# Reading a minibinder interface on 5-hydroxyisourate hydrolase

5-Hydroxyisourate hydrolase is an enzyme of uric acid breakdown. The site considered here is a group of its β-strands and their neighboring loops, a surface that mixes hydrophobic, polar and charged side chains. All structures and binding outcomes below are computed predictions, with no experimental measurements behind them.

Target sequence: MAHDSYLSTHILDTARGRPGAGVTVELWRLDPEPAHLVTTTTDRDGRAADPLLPEARFIPGRYELRFHIGAYFAAAGLAAEPPYLDVVPVRVTLAAGQGHYHVPLLCAPWSYTTYRGS

Starting binder sequence: NIAIRSAIRAAEEYLDEMEDQRAARRLRRELRRIERRFERADRKGPAGRRELREVRRELQILLARIMAWVDHGDGDDIDVTHVVGDQ

The two are predicted to dock like this:
Amino acid sequence: MAHDSYLSTHILDTARGRPGAGVTVELWRLDPEPAHLVTTTTDRDGRAADPLLPEARFIPGRYELRFHIGAYFAAAGLAAEPPYLDVVPVRVTLAAGQGHYHVPLLCAPWSYTTYRGS
Amino acid sequence: NIAIRSAIRAAEEYLDEMEDQRAARRLRRELRRIERRFERADRKGPAGRRELREVRRELQILLARIMAWVDHGDGDDIDVTHVVGDQ
Repeated sequence: MAHDSYLSTHILDTARGRPGAGVTVELWRLDPEPAHLVTTTTDRDGRAADPLLPEARFIPGRYELRFHIGAYFAAAGLAAEPPYLDVVPVRVTLAAGQGHYHVPLLCAPWSYTTYRGS
Repeated sequence: NIAIRSAIRAAEEYLDEMEDQRAARRLRRELRRIERRFERADRKGPAGRRELREVRRELQILLARIMAWVDHGDGDDIDVTHVVGDQ
């Protein structure tokens, strides 16, 4: 079993080529019923200062990150009215003993990219 | 085209953060090819618009790989999902 199982994220604003600083991110646990766990805002490096799901509270299961990029780009003056992409969901299954989970987002007002490491 | 230049600068900054210098050299070569292609397409004005869209897509994928190297130390083995909304 890996010593540290936790969940983190990192956001890059590809429309401006800079970290996605000030993006609201929610984490929800989906089972047995959807439950909100945390809402945070990314720091100046585009990272959540605390892990979204720290080791002490890590429970295997299905989770959903919700990235509020519509509001972010609207605040930057780059979103359409109303914004095309509003809240981007990324649903993941977290297993025990797999160590660190990282769920990144590269985003623009009209597109996003995420990836899955092996 | 300001967005493409900004994304290239971001890629260069992340490449400078990479620990794996061999991977960084490979990715920097890819970035330079994309940058040269960008410059040629940009000079064509409206005639280069389709090529600029392709450059933008390739640059976003390259950025995801670089970001994975910076965040996990391995960006060669990722499965990228790119979702485009219309604009």

The 87-residue minibinder lays its first and third helices on the site, while a strand near its C-terminus pairs with the target's backbone from W110 to R116. Every substitution is in the binder, and each mutant is compared with the baseline, meaning the best design up to that point.

## 1. What does L63F/A64F/V84F/G85D do?

Predicted affinity falls sharply. In the baseline, L63 and A64 on helix 3 rest against target L12 and Y115, strand residue V84 grazes the surface, and G85 makes a backbone hydrogen bond with target W110. The mutant has no reliable modelled pose. Two phenylalanines may crowd the helix off the target, but none of the four substitutions can be blamed individually.

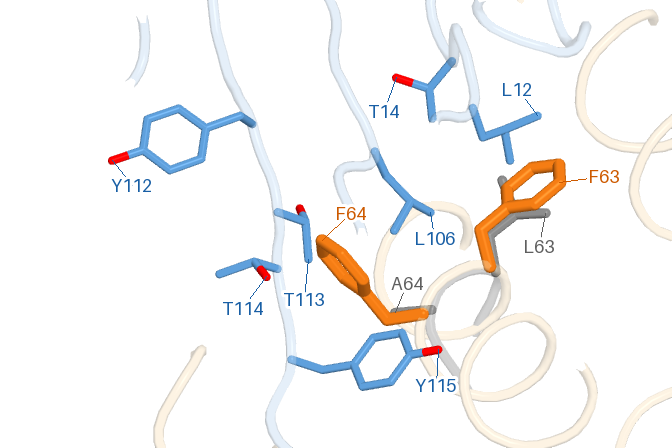
L63F and A64F are overlaid on the earlier pose near target L12, L106 and Y115, with old side chains gray, new ones orange and target residues blue. Here and below, any dashes link polar atoms that lie close in one sampled model; the text counts only contacts that most of the models share.

## 2. How does A3F compare?

Predicted affinity is about the same. A3, on helix 1, only brushes target T14, whereas phenylalanine reaches target A15 and W110. The added packing brings no clear benefit by itself, so the starting design remains the baseline.

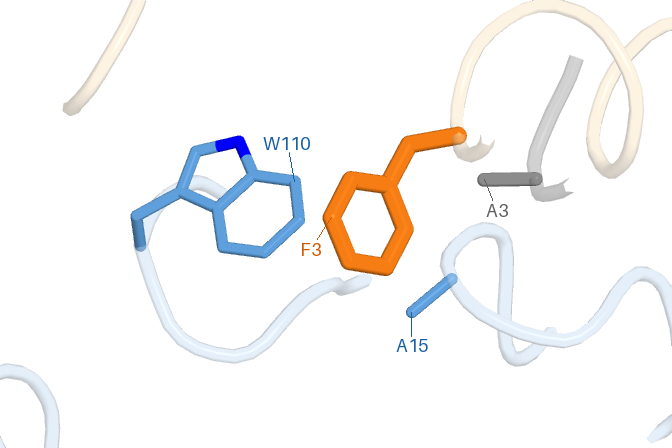
A3F is shown beside target A15 and W110.

## 3. What happens with A10V/Q60D/M67R/D79N?

Predicted affinity falls, and the mutant cannot be placed on the target with confidence. Baseline M67, on helix 3, nestles among target H10, I11, L12 and L106, a largely hydrophobic patch that probably suits a charged arginine poorly. However, the other substitutions also alter contact residues: A10 lies against target G17, Q60 hydrogen-bonds to target T14, and D79 pairs with target R116.

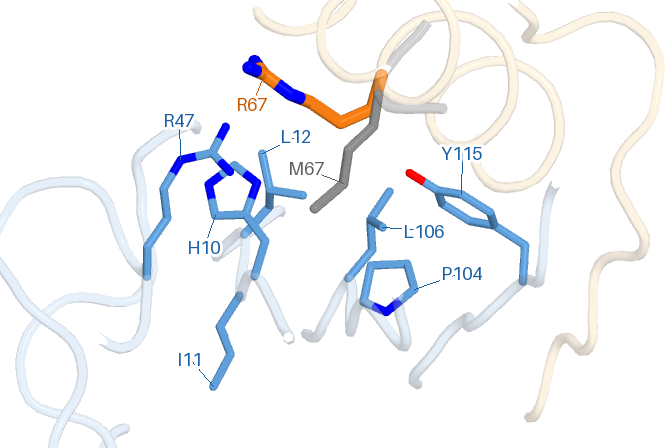
M67R appears among target H10, I11, L12 and L106.

## 4. Where does A3F/R56W lead?

Predicted affinity rises sharply, and this mutant becomes the baseline. R56, on helix 3, has no consistent contact with the target. Tryptophan there settles against target T14, A108 and W110 and hydrogen-bonds to target S111, while F3 again meets target A15 and W110. Binder L63 also gains contact with target T14, and A68 loses a backbone hydrogen bond to target Y115.

Since A3F alone changes little, the gain points to R56W, whose indole offers both a broad nonpolar face and a hydrogen-bond donor. Whether it needs F3 alongside is untested.

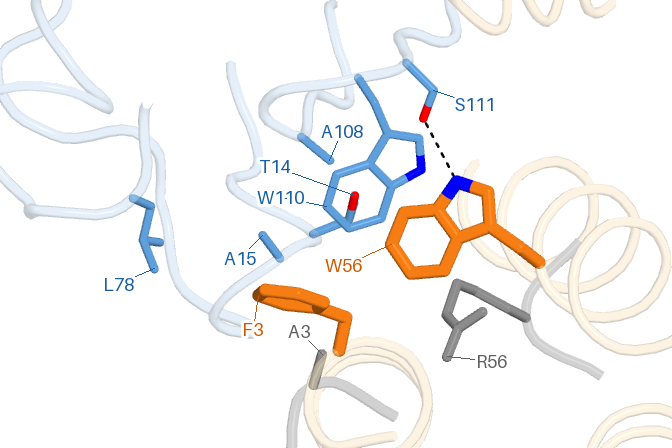
R56W and A3F are drawn with target T14, A15, A108, W110 and S111.

## 5. What is the effect of S6Y/W56Y/D79Q/G85V?

This combination lowers predicted affinity. Y56 hydrogen-bonds to target W110 and S111 but gives up tryptophan's packing against target T14 and A108. Y6 adds contact with target A15, V85 adds packing on target Y84, L85 and W110, and Q79 keeps the backbone pairing. The loss at position 56 may outweigh those additions, though this mutant alone cannot show it.

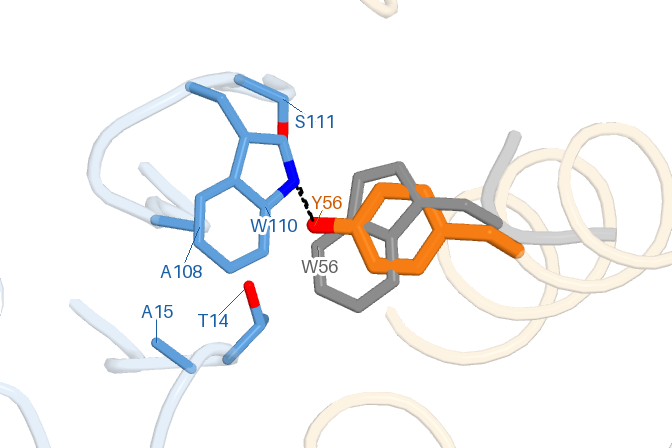
W56Y is shown near target T14, A108, W110 and S111.

## 6. What does D79E do?

Predicted affinity holds roughly steady, and the baseline stays. Either residue at this strand position hydrogen-bonds to target R116 through the main chain, which probably explains why a longer acidic side chain matters little.

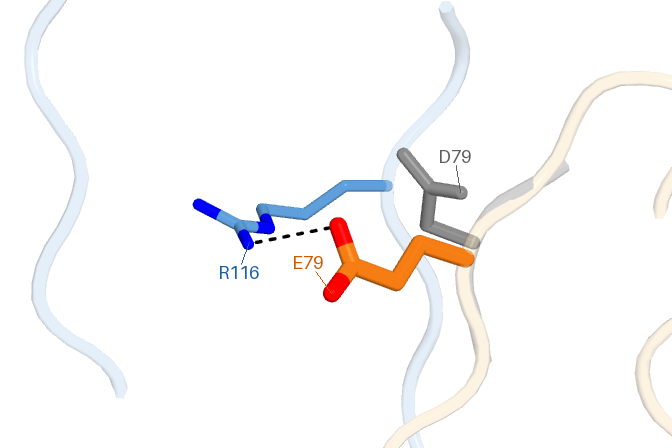
D79E lies beside target R116.

## 7. How does V80W fare?

Predicted affinity falls steeply. V80, in the binder's strand, makes only glancing contact with target T113, T114 and Y115, and the mutant yields no dependable pose. Tryptophan may be too bulky to let the strands pair. Light contact does not necessarily mean spare room.

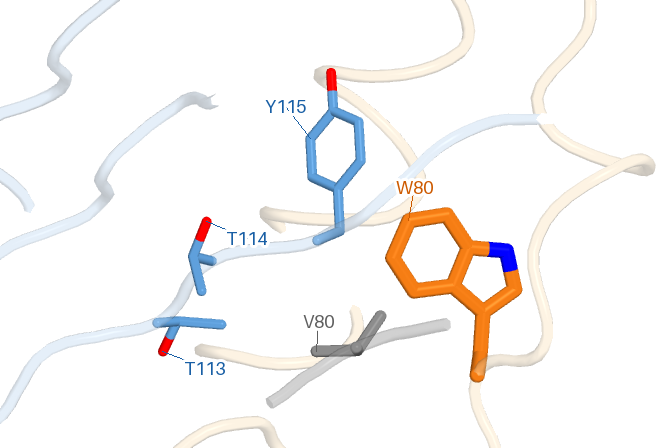
V80W is overlaid on the earlier pose beside target T113, T114 and Y115.

## 8. What comes of S6N?

Predicted affinity rises, and S6N joins A3F/R56W in the baseline. Like serine, asparagine at this helix 1 position leans on target R16, but it also hydrogen-bonds to the backbone of target A15. Nearby, binder R9 gains a hydrogen bond to the backbone of target R16. The longer amide side chain seems to help fasten the helix to this loop.

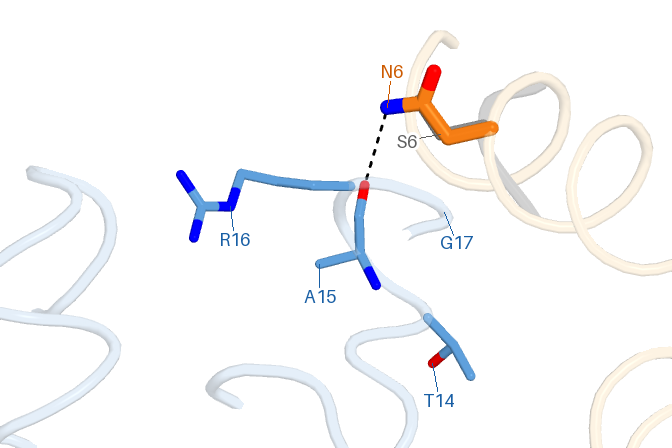
S6N is shown with target T14, A15, R16 and G17.

## 9. What does D79E do alongside N6?

Again, predicted affinity barely moves. The backbone bond to target R116 persists, and binder D86 picks up packing and a backbone hydrogen bond with target Y84. Those extra contacts bring no clear advantage, so D79 stays.

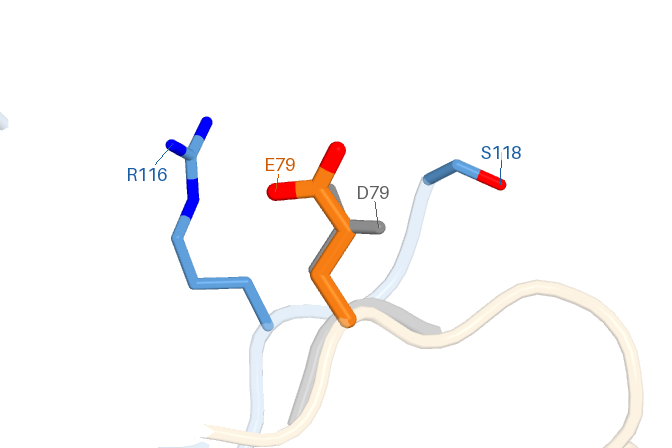
D79E appears with target R116 and S118.

## 10. How does Y14Q/Q60T/I78S/Q87H compare?

There is a large fall in predicted affinity. Q14, on helix 1, loses tyrosine's packing against target L12. T60 loses the hydrogen bond to target T14, and H87, at the binder's tip, no longer rests on target W110. Loop residue S78 still touches target Y115, although binder H72 loses its hydrogen bond to that tyrosine. Several losses probably add up, despite new contacts from binder A64 and A68 to target Y115.

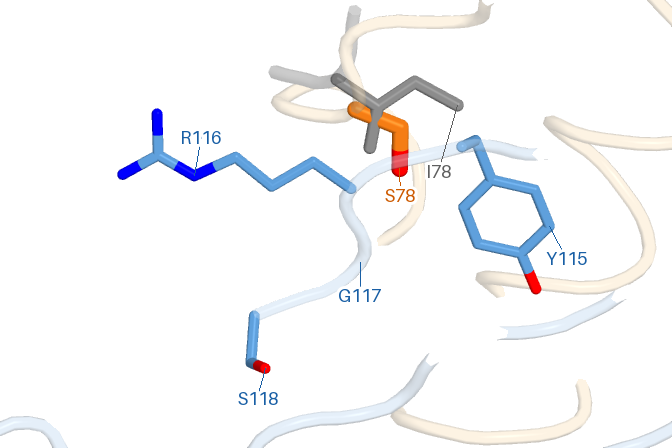
I78S is drawn near target Y115, R116, G117 and S118.

## 11. What happens with W56F/I78V/T81E/H82F?

Predicted affinity falls a long way. F56 keeps contact with target W110 but loses the packing on target T14 and A108 and the hydrogen bond to target S111. In the strand, F82 trades histidine's hydrogen bond to target T113 for packing on target S111. V78 still meets target Y115, and E81 still pairs with target T114. The phenylalanines, whose rings lack hydrogen-bonding groups, are plausible causes, but neither is isolated.

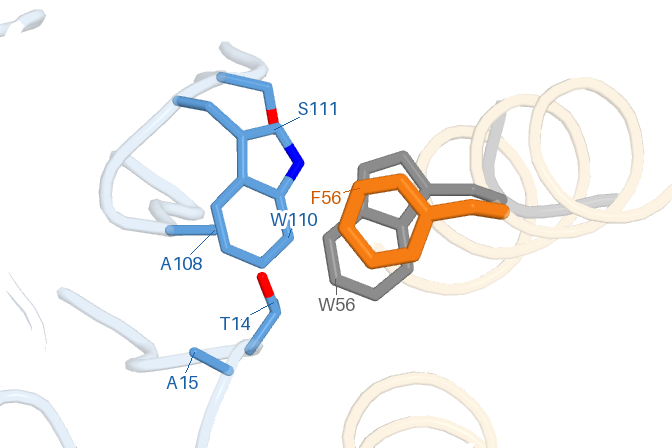
W56F is shown among target T14, A108, W110 and S111.

## 12. Where does Y14L/D71N/I78T/Q87V lead?

Here predicted affinity falls. D71, on helix 3, forms a salt bridge with target R47 and hydrogen-bonds to target H10 and H102. Neutral asparagine hydrogen-bonds to target H10, R47 and Y115 but cannot supply the charge pairing. L14 also keeps only faint contact with target L12, while T78 and V87 retain their predecessors' packing partners. The lost charge, the lost aromatic ring or both could be responsible.

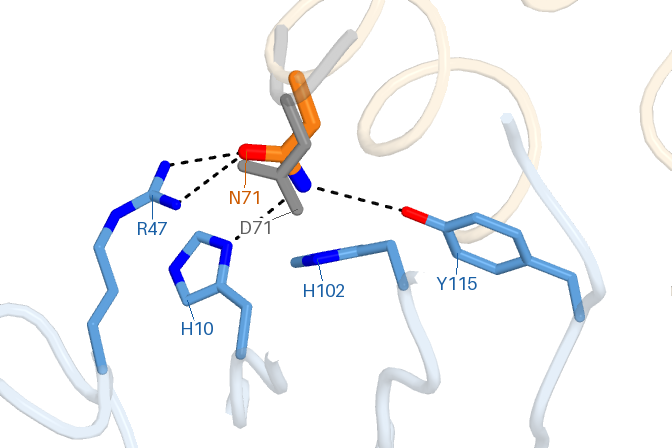
D71N appears with target H10, R47, H102 and Y115.

## 13. What is the effect of D71E?

Predicted affinity is essentially unchanged, and the substitution is not kept. Glutamate preserves the salt bridge to target R47 and the hydrogen bond to target H10, but lets go of target H102. Together with the previous mutant, this suggests that negative charge matters more here than side-chain length.

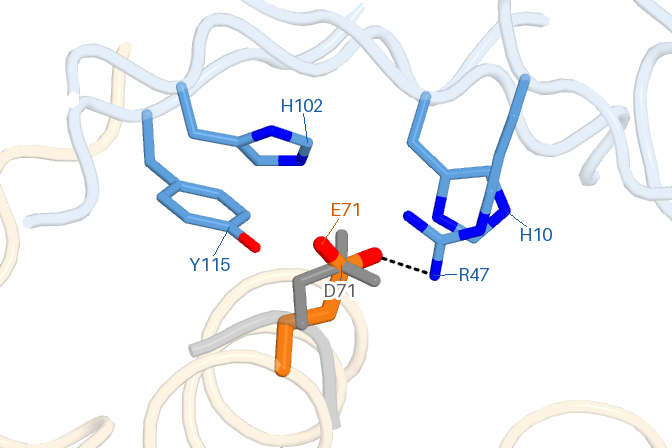
D71E is drawn with target H10, R47, H102 and Y115.

## 14. How does W56Y fare on its own?

Predicted affinity falls with this single substitution. Tyrosine touches target W110 and hydrogen-bonds to it and to target S111, yet loses the packing against target T14 and A108. Its polar contacts apparently cannot replace the coverage of tryptophan's double ring. That supports a role for position 56 in the outcomes of mutants 5 and 11.

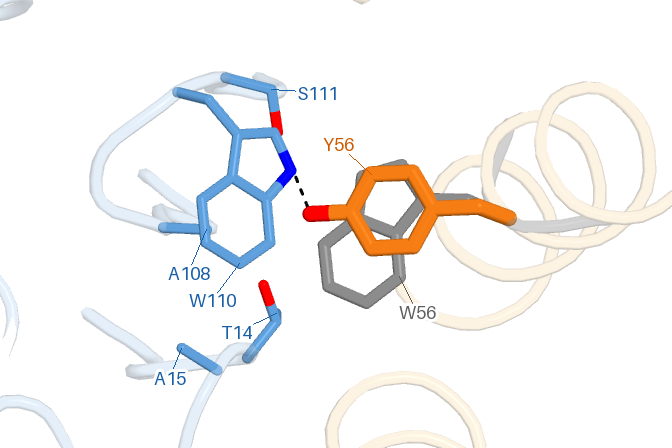
W56Y sits beside target T14, A108, W110 and S111.

## 15. What comes of E13K/H72M?

Predicted affinity stays about level, leaving the baseline in place. Position 13, on helix 1, has little contact with the target with either charge. On helix 3, M72 exchanges histidine's hydrogen bond and packing with target Y115 for packing on target H102. The exchange looks tolerable, although the two substitutions could offset each other.

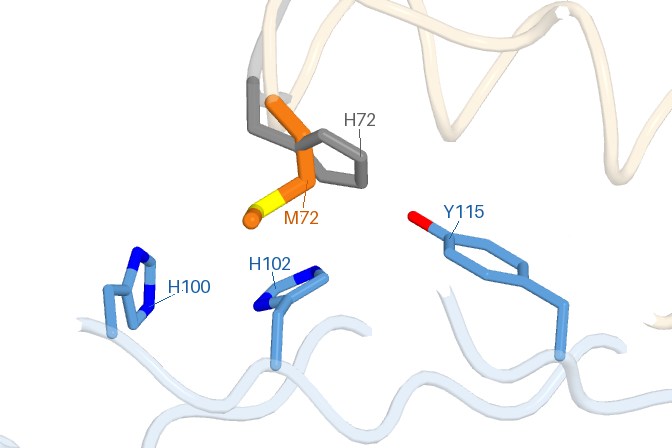
H72M is shown near target H100, H102 and Y115.

## 16. What does Q60N/D71E/D77N/V84Q do?

Predicted affinity rises, and all four substitutions enter the baseline. N60 keeps the hydrogen bond to target T14, E71 keeps the salt bridge to target R47, and Q84 lies against target S111 as valine does. Meanwhile, E71 lacks aspartate's hydrogen bonds to the target histidines, loop residue N77 loses its bonds to target S118, and binder L63 and M67 shed some packing. The contacts do not explain the gain. D71E alone is neutral, which points to the other substitutions or to the combination.

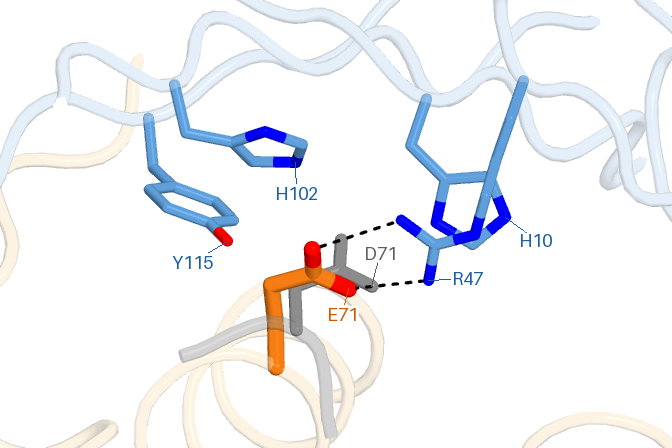
D71E appears among target H10, R47, H102 and Y115.

## What does this target want from a binder?

The best design overall is mutant 16, which carries A3F/S6N/R56W/Q60N/D71E/D77N/V84Q and has a predicted affinity far above that of the start.

Its sequence: NIFIRNAIRAAEEYLDEMEDQRAARRLRRELRRIERRFERADRKGPAGRRELREVWRELNILLARIMAWVEHGDGDNIDVTHVQGDQ

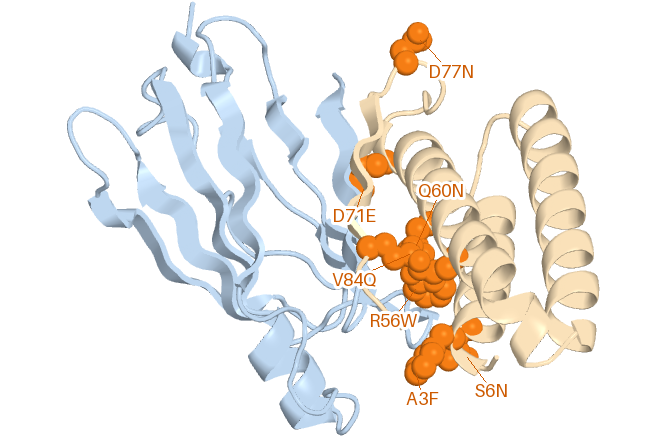
The whole final complex shows the target in pale blue and the binder in pale orange, with side chains that differ from the start as orange spheres.

The predictions most clearly favor tryptophan at binder position 56, covering target T14, A108 and W110 while hydrogen-bonding to target S111. They also favor asparagine at position 6, where it can bond to the backbone of the target's loop. F3 adds packing on target W110 but shows no benefit alone.

Evidence for the other positions comes mostly from combined substitutions and is less certain. It favors an aromatic residue at 14, an amide at 60 facing target T14, and the nonpolar L63, A64 and M67 over target L12 and L106. Either acidic residue suits position 71 opposite target R47, and histidine at 82 supplies a hydrogen bond to target T113.

The binder's strand pairs through its backbone at 79, 81 and 83, with position 79 accepting aspartate or glutamate and position 80 favoring compact valine over tryptophan. Beyond that bulky substitution, the predictions argue against a smaller ring at 56 and, more tentatively, against large aromatics at 63 and 64, a charge at 67, or removing the charge at 71.